Biochemist: What surface of the target does this nanobody cover?

Structural biologist: A mostly helical face of ribosome modulation factor from Pseudomonadaceae, along with a short loop near its N-terminus. The structures and the effects on binding are all a model's predictions, plausible perhaps, but not measured.

Biochemist: The target's sequence is MTHSEKDQHWSLESLTKAYQQGYMAGLAGHSSQTQPFDASVPAAAWEAGWVDGEGQRRLSEEKLNRTPAADNPSANRKRA

The starting nanobody is QVQLVESGGGSVQAGGSLRLSCAASGSTDNILATGWYRQAPGKQRELVAAIFRIGGKYYADFVKGRFTISRDNAKNTVYLQMNSLKPEDTAVYYCKALLRDERNGDKTYSYWGQGTQVTVSS

Here is the predicted structure of the unmutated complex.
Amino acid sequence: MTHSEKDQHWSLESLTKAYQQGYMAGLAGHSSQTQPFDASVPAAAWEAGWVDGEGQRRLSEEKLNRTPAADNPSANRKRA
Amino acid sequence: QVQLVESGGGSVQAGGSLRLSCAASGSTDNILATGWYRQAPGKQRELVAAIFRIGGKYYADFVKGRFTISRDNAKNTVYLQMNSLKPEDTAVYYCKALLRDERNGDKTYSYWGQGTQVTVSS
């Protein structure tokens, strides 16, 4: 699938979509080299998202590796 | 529902600085991104800078390190610090917030501020 993105306008919506795509890729553990954009602006938005998603993936893995439930509020629905 | 109020515009000599503020009120937890656009007379409105919810930032090439976008979460305010201003920066500057629809997370919508005039004279 080919994108015609060489001279795309850069709207907040399009950059937010690129950011969100990167976030999902980083969260899923995909390589940052799967970045799909030819143009530098949406590529940069995607990469910023990827960094944030990869960071969230690491935090989620740390949370799953903990034995105490202190940092797992979803498991404590009725404890308050 | 979010309301955006810009401030900080005005007239300045070339080489000067201005700081624009975009204060958001209402249901601000759903804001995915906030951006500054500008529109000069006879030109299309163009994105200048954006800050994404988690912290990523974007800057248009024409600002070339002269502008800085930032956010104060305690005040729900996004700033655009504009340094080394040029006459070409003369425009109405608009804040835009992009939000996720609370009822359907696959949809987004946006709000614009009213705009603030920046005039840079030689």
């Amino acid at each position: 699938m080919t994108h015609s993105e060489k001279d795309q306008h850069w709207s907040l919506e399009s950059l937010t979509k690129a950011y969100q795509q990167g976030y999902m890729a980083g969260l899923a553990g995909h390589s940052s080299q799967t970045q799909p954009f030819d143009a530098s602006v949406p590529a940069a938005a995607w990469e910023a998202g990827w960094v944030d998603g990869e960071g969230q993936r690491r935090l989620s893995e740390e949370k799953l590796n903990r034995t105490p439930a202190a940092d797992n509020p979803s498991a404590n629905r009725k404890r308050a | 529902q979010v309301q955006l109020v810009e401030s900080g515009g005005g007239s300045v000599q070339a080489g000067g600085s201005l700081r624009l503020s975009c204060a958001a009120s209402g249901s601000t937890d759903n804001i995915l991104a906030t951006g500054w656009y500008r529109q000069a007379p006879g030109k299309q409105r163009e994105l200048v800078a954006a800050i994404f919810r988690i912290g990523g930032k974007y800057y248009a090439d024409f600002v070339k390190g002269r502008f800085t976008i930032s956010r104060d979460n305690a005040k729900n305010t996004v700033y655009l610090q504009m340094n080394s201003l040029k006459p070409e920066d003369t425009a109405v500057y608009y804040c835009k917030a992009l939000l996720r629809d609370e009822r359907n997370g696959d949809k987004t919508y946006s709000y614009w501020g009213q705009g603030t005039q920046v005039t840079v004279s030689s």

Numbering is sequential along each chain, with no antibody scheme. Where do the two meet?

Structural biologist: The binder's CDR1, CDR3 and framework Tyr37 gather around the target's Leu12, with Glu13 and Thr16 close by. Framework Leu47 lies against the target's Trp10 and Ser11, while CDR2 covers its Leu15, Thr16, Tyr19, Tyr23, Val41 and Asp52. Each mutant is made from the best design so far, the incumbent, and compared with it.

Biochemist: Consider R100Y. Does it raise, lower or preserve binding?

Structural biologist: Preserves it, by prediction. Arg100 in CDR3 only grazes the target's Gln20, and tyrosine finds no steady partner. Elsewhere, the binder's Gly56 backbone gains hydrogen bonds to the target's Tyr19 and Asp52, while Leu32 and Ile54 lose some packing. Position 100 seems peripheral, and the starting design stays.

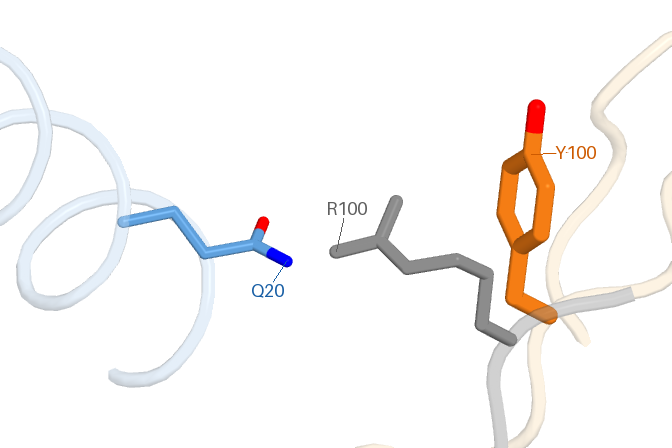
R100Y near the target's Gln20, with the old side chain gray, the new one orange and target residues blue. These views use one predicted model apiece and draw its polar contacts as dashes; the discussion ignores those that don't recur across predictions.

Biochemist: What's the verdict on F52V?

Structural biologist: Unfavourable, with weaker predicted binding. Phe52 in CDR2 spreads its ring across the target's Leu15, Thr16 and Tyr19. With valine, the model cannot place the binder reliably. Presumably so short a side chain leaves that patch uncovered.

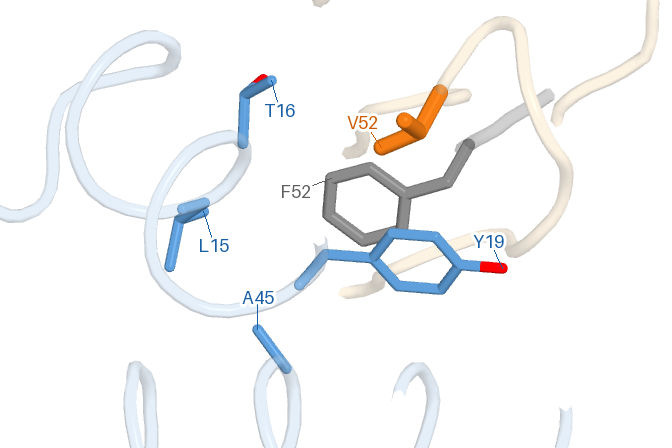
F52V with the target's Leu15, Thr16, Tyr19 and Ala45.

Biochemist: Does F52T give the target a stronger partner than the incumbent?

Structural biologist: No, a weaker one is predicted, again with uncertain docking. Threonine is about valine's size, and its hydroxyl apparently cannot make up for the lost ring on this largely nonpolar patch.

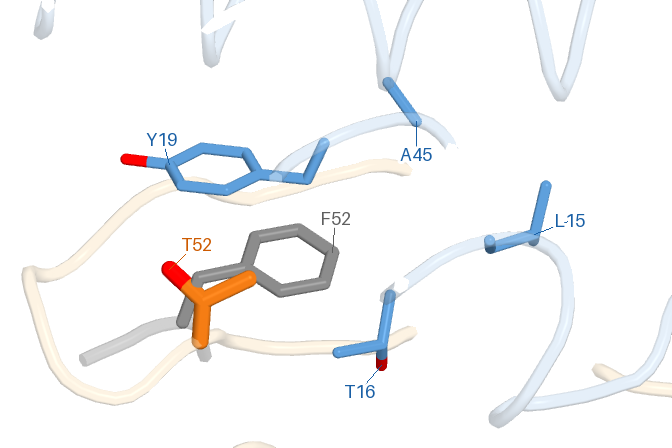
F52T with the target's Leu15, Thr16, Tyr19 and Ala45.

Biochemist: Does I54R improve complementarity at the interface?

Structural biologist: No, modelled binding is about unchanged. Ile54 in CDR2 touches the target's Tyr23 and Asp52. Arginine keeps the Tyr23 contact and adds a hydrogen bond to it, but forms no salt bridge with Asp52, which instead bonds to the binder's Gly56 backbone. The new polar contacts may only repay the cost of taking those groups out of water. Ile54 stays.

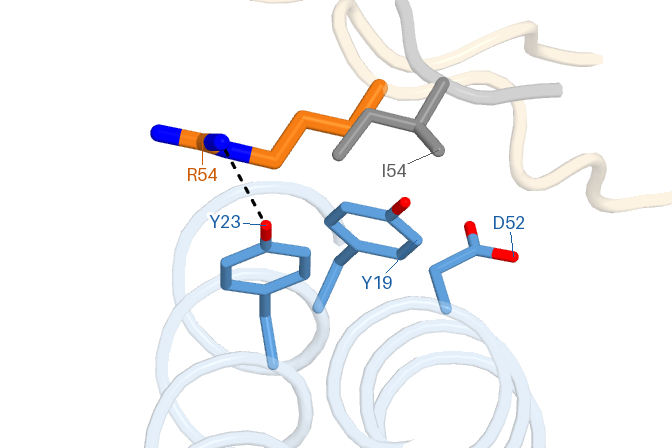
I54R with the target's Tyr19, Tyr23 and Asp52.

Biochemist: Consider Y58F. Is binding raised, lowered or preserved?

Structural biologist: Preserved, in the prediction. Either ring at this CDR2 position rests against the target's Leu15 and Val41, so the hydroxyl looks dispensable. The binder's Leu32 slips off the target's Thr16, and Ile54 off Asp52, at no evident cost. The incumbent stands.

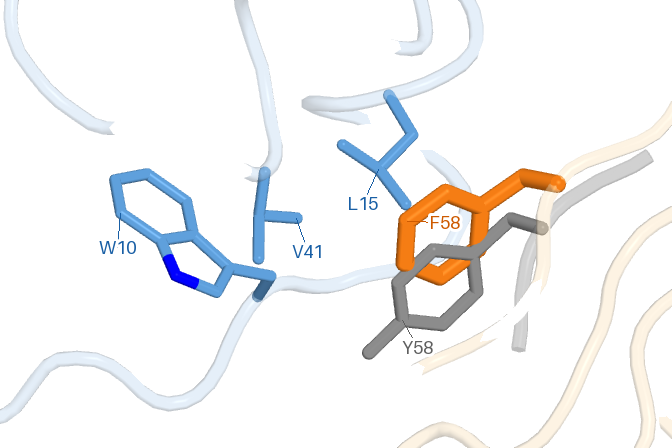
Y58F with the target's Trp10, Leu15 and Val41.

Biochemist: And the verdict on K96Y/L98Y?

Structural biologist: Unfavourable: predicted binding weakens, and no dependable arrangement emerges. Both residues are in CDR3. Lys96 leans on the target's Leu12 and forms a salt bridge with Glu13, while Leu98 fits against Leu12, Glu13 and Thr16. Two tyrosines remove the charge pairing and may crowd the site, but their effects cannot be separated.

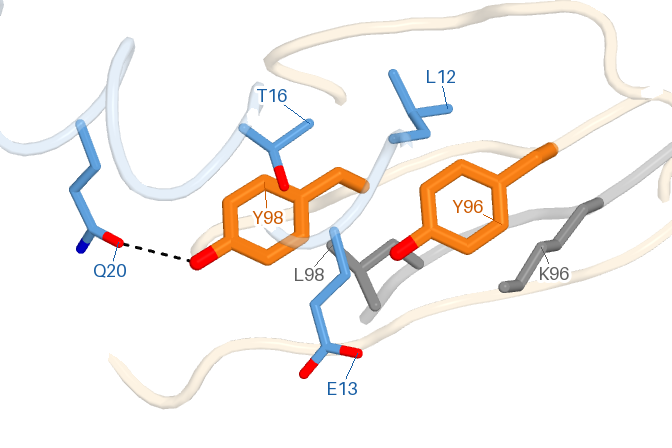
K96Y/L98Y with the target's Leu12, Glu13, Thr16 and Gln20.

Biochemist: Would F52L/I54V make a stronger partner?

Structural biologist: No, a weaker one is expected, and its placement is unresolved. Both CDR2 side chains shrink, one over the target's Leu15, Thr16 and Tyr19, the other beside Tyr23 and Asp52. Lost nonpolar coverage is plausible, though this pair alone doesn't say which mutation matters.

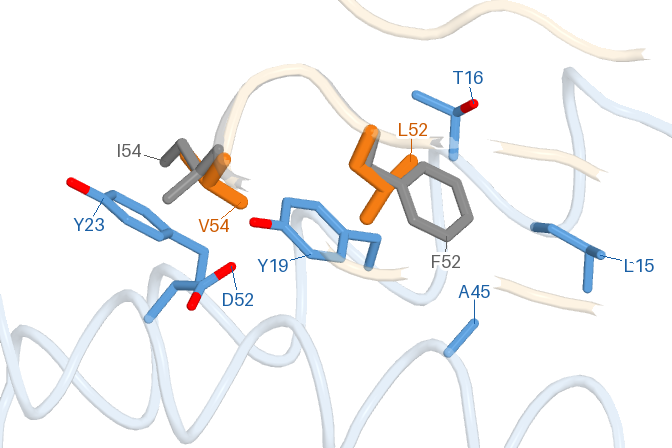
F52L/I54V laid onto the earlier design's pose, with the target's Leu15, Thr16, Tyr19, Tyr23, Ala45 and Asp52.

Biochemist: Does G56Y/Y58M improve the fit?

Structural biologist: No, computed binding worsens, with no trustworthy docking. Gly56 in CDR2 skims the target's Tyr19, Ala48 and Asp52, where a tyrosine may lack room. Methionine also replaces the ring that meets Leu15 and Val41. Either change could be responsible.

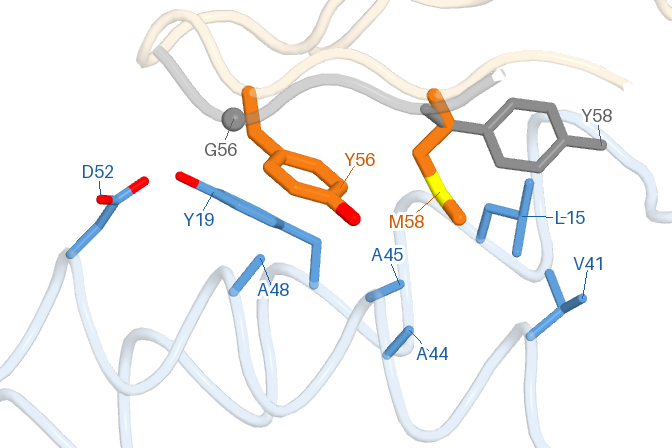
G56Y/Y58M with the target's Leu15, Tyr19, Val41, Ala44, Ala45, Ala48 and Asp52.

Biochemist: Consider F52L by itself. Does binding rise, fall or hold?

Structural biologist: It is predicted to fall, and the complex again fails to settle. So this mutation suffices for a loss without I54V. Leucine is hydrophobic and larger than valine, which suggests that the target's Leu15, Thr16 and Tyr19 favour the breadth of an aromatic ring.

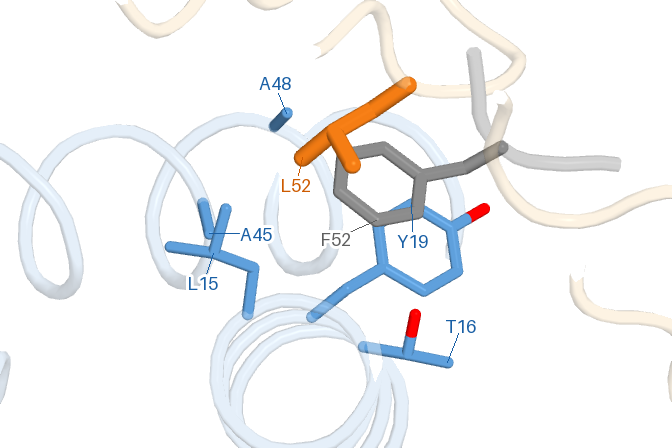
F52L with the target's Leu15, Thr16, Tyr19, Ala45 and Ala48.

Biochemist: What's the verdict on T34S/I54F?

Structural biologist: Favourable: predicted binding improves greatly, and this becomes the incumbent. In CDR1, serine only brushes the target's Leu12, as threonine does. In CDR2, Phe54 lies against the target's Tyr23, without isoleucine's Asp52 contact. Pairing two aromatic rings could help, but the contacts hardly explain so large a gain, and this mutant cannot divide the credit.

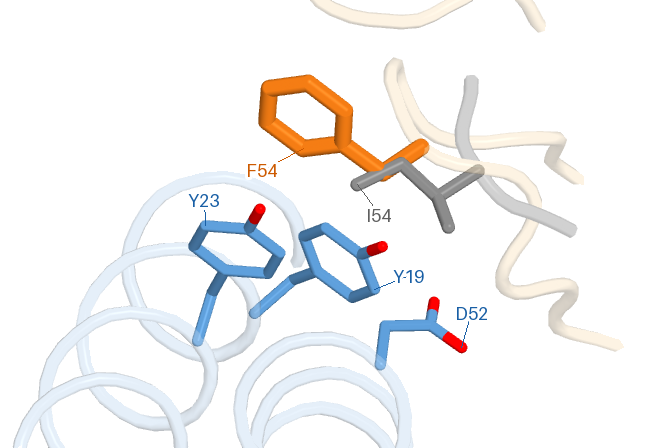
I54F with the target's Tyr19, Tyr23 and Asp52.

Biochemist: Does F52W offer a stronger partner than this new incumbent?

Structural biologist: No, an equivalent one, as modelled. Tryptophan keeps the contacts with the target's Leu15, Thr16 and Tyr19, reaches Ala45 and donates a hydrogen bond to Thr16. The binder's Leu47 also picks up Leu15. That fits an aromatic preference, though the additional contacts bring no clear benefit. Phe52 stays.

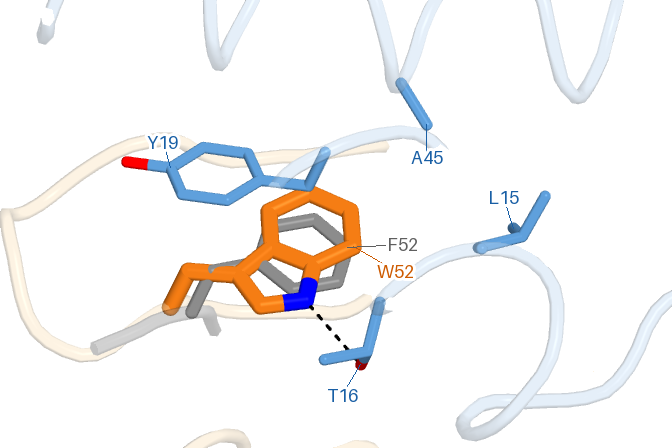
F52W with the target's Leu15, Thr16, Tyr19 and Ala45.

Biochemist: Does S110V improve complementarity?

Structural biologist: Predicted binding does improve, so Val110 joins the incumbent. Yet both residues at this CDR3 position have only a glancing contact with the target's Glu13, so the interface doesn't explain it. Valine favours extended backbones and might steady the base of the loop, but that is conjecture.

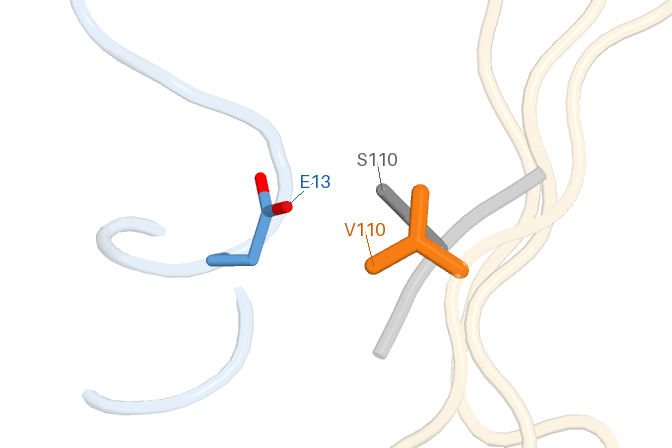
S110V with the target's Glu13.

Biochemist: Consider G35L/L98P. Does it raise, lower or preserve binding?

Structural biologist: Lowers it sharply in the prediction, leaving the binder's position uncertain. Gly35 in CDR1 sits just within reach of the target's Leu12, where leucine might intrude. Proline removes Leu98's cover over the target's Leu12, Glu13 and Thr16, and could distort CDR3. Either or both may be at fault.

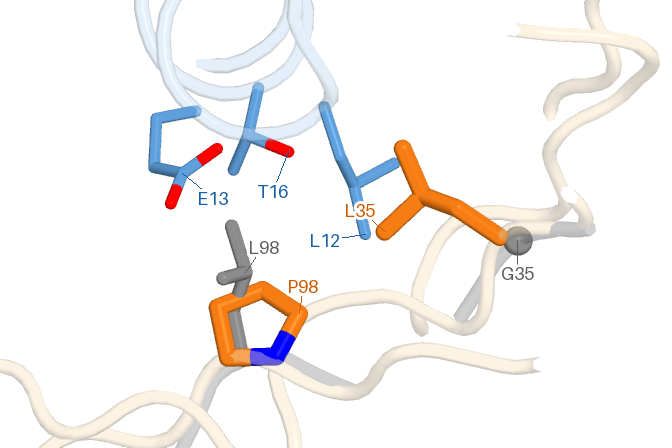
G35L/L98P laid onto the earlier design's pose, with the target's Leu12, Glu13 and Thr16.

Biochemist: What about the verdict on reverting with S34T?

Structural biologist: Unfavourable, with weaker computed binding, so Ser34 stays. This isolates serine as helpful here, although it doesn't tell us what Phe54 contributes. Both side chains make only marginal contact with the target's Leu12. Perhaps threonine's extra methyl disturbs how CDR1 sits, but the contacts show no cause.

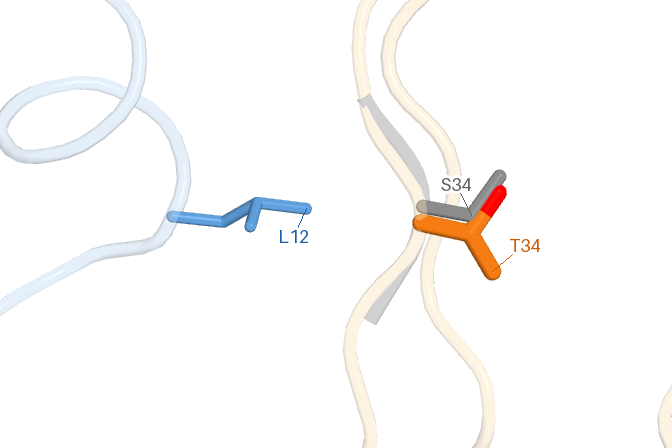
S34T with the target's Leu12.

Biochemist: Does G35R give the target a stronger partner?

Structural biologist: No, a far weaker one is predicted, without a credible docking. Here position 35 changes alone. Together with the mutant containing G35L, it suggests that glycine leaves room for the target's Leu12, and that a bulky side chain takes that room away.

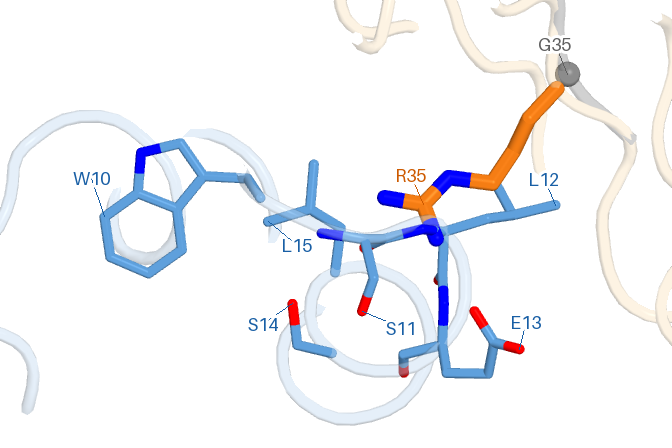
G35R laid onto the earlier design's pose, with the target's Trp10, Ser11, Leu12, Glu13, Ser14 and Leu15.

Biochemist: Does Y58A improve complementarity?

Structural biologist: Yes, modelled binding improves, and Ala58 is carried forward. The tyrosine's contacts with the target's Leu15 and Val41 give way to one with Ala45. The binder's Phe52 now reaches Ala45 too, its Leu47 gains Trp10, and its Asp61 hydrogen-bonds to the target's Ser40. I infer that removing the ring lets the surfaces settle closer, which swapping it for phenylalanine would not allow.

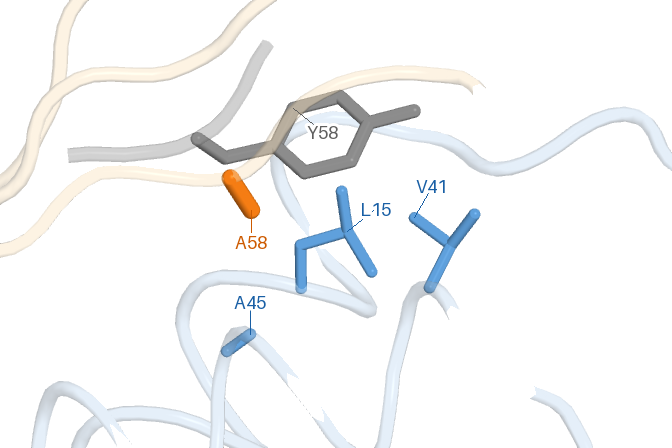
Y58A with the target's Leu15, Val41 and Ala45.

Biochemist: Consider A33H. Is binding stronger, weaker or the same?

Structural biologist: Much weaker, by prediction. Ala33 in CDR1 nestles against the target's Leu12 and Thr16. Histidine keeps Thr16 and reaches Tyr19 but loses Leu12, as does the side chain of the binder's Tyr37. The larger, more polar ring probably disrupts the snug fit around that leucine.

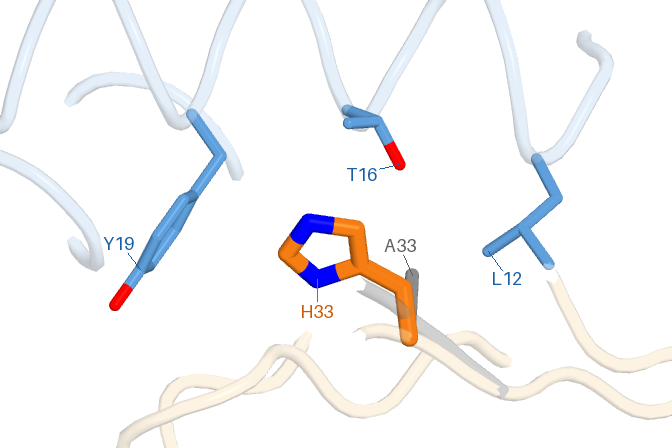
A33H with the target's Leu12, Thr16 and Tyr19.

Biochemist: What's the verdict on S34T/G55V?

Structural biologist: Strongly unfavourable for predicted binding. Thr34 still only brushes the target's Leu12. Gly55 in CDR2 lightly touches the target's Tyr19 and Asp52, and Val55 makes a backbone hydrogen bond to that aspartate, while the binder's Gln44 loses its packing against the target's His9. S34T is already costly alone. Valine may add strain to the turn, but it isn't tested separately.

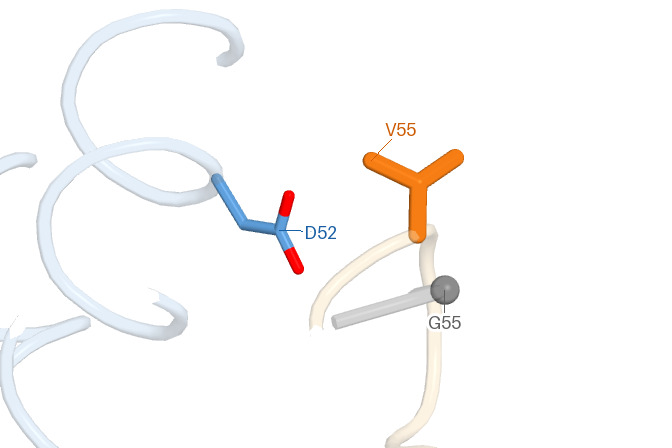
G55V with the target's Asp52.

Biochemist: Would A58R/L98K give a stronger partner than the incumbent?

Structural biologist: No, a weaker one is expected. Arg58 trades the target's Ala45 for Trp10 and Ala44. Lys98 keeps the target's Glu13 and Thr16 but gives up Leu12, and forms no salt bridge. The binder's Leu47 leaves Leu15, gaining Ser11 and a backbone hydrogen bond to Trp10. Its Phe54 gains Tyr19, and its Gln44 lets go of His9. The long, charged side chains seem to shift the interface, though neither can be blamed individually.

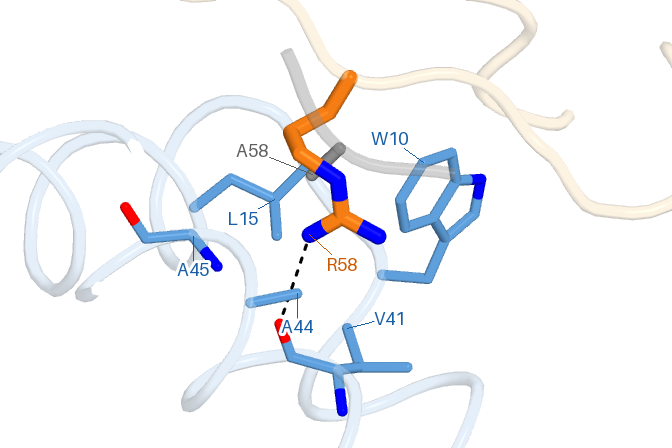
A58R with the target's Trp10, Leu15, Val41, Ala44 and Ala45.

Biochemist: Which design comes out best overall?

Structural biologist: The one carrying T34S/I54F/Y58A/S110V. It has a confidently modelled interface and is predicted to bind far better than the start. Its sequence is QVQLVESGGGSVQAGGSLRLSCAASGSTDNILASGWYRQAPGKQRELVAAIFRFGGKAYADFVKGRFTISRDNAKNTVYLQMNSLKPEDTAVYYCKALLRDERNGDKTYVYWGQGTQVTVSS

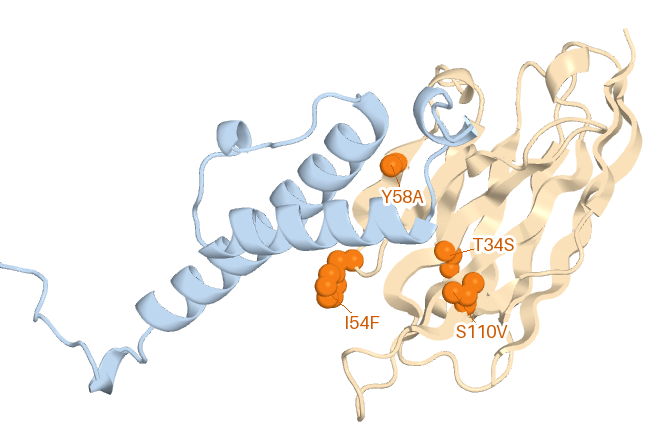
The final complex, with the target pale blue, the binder pale orange and side chains that differ from the start as orange spheres.

Biochemist: So what does this target want from a binder?

Structural biologist: The predictions favour a close, largely nonpolar enclosure for the target's Leu12. The binder builds it from small Ala33 and Gly35, the aliphatic parts of Lys96 and Leu98, and Tyr37, which also hydrogen-bonds to the leucine's backbone. Lys96 supplies a positive charge for the target's Glu13.

They also favour an aromatic ring at binder position 52, either phenylalanine or tryptophan, across the target's Leu15, Thr16, Tyr19 and Ala45, and a small residue at 58. Phe54 meets the target's Tyr23 and, in the final model, Asp52, though its own benefit is never isolated. Ser34 and Val110 help for reasons the contacts don't reveal. Around this core, the binder's Leu47 covers the target's Trp10 and Leu15, while Gln44, Asp61 and the Gly56 backbone hydrogen-bond to the target's His9, Ser40 and Asp52, respectively.

The predictions argue against bulk at binder positions 33 and 35, threonine at 34, and smaller nonaromatic residues at 52. Replacing Gly55, Gly56, Lys96 or Leu98 also looks risky, though that evidence comes only from paired mutations. An extra hydrogen bond is not enough to expect tighter binding, and fitting closely against the target's helices appears to matter more.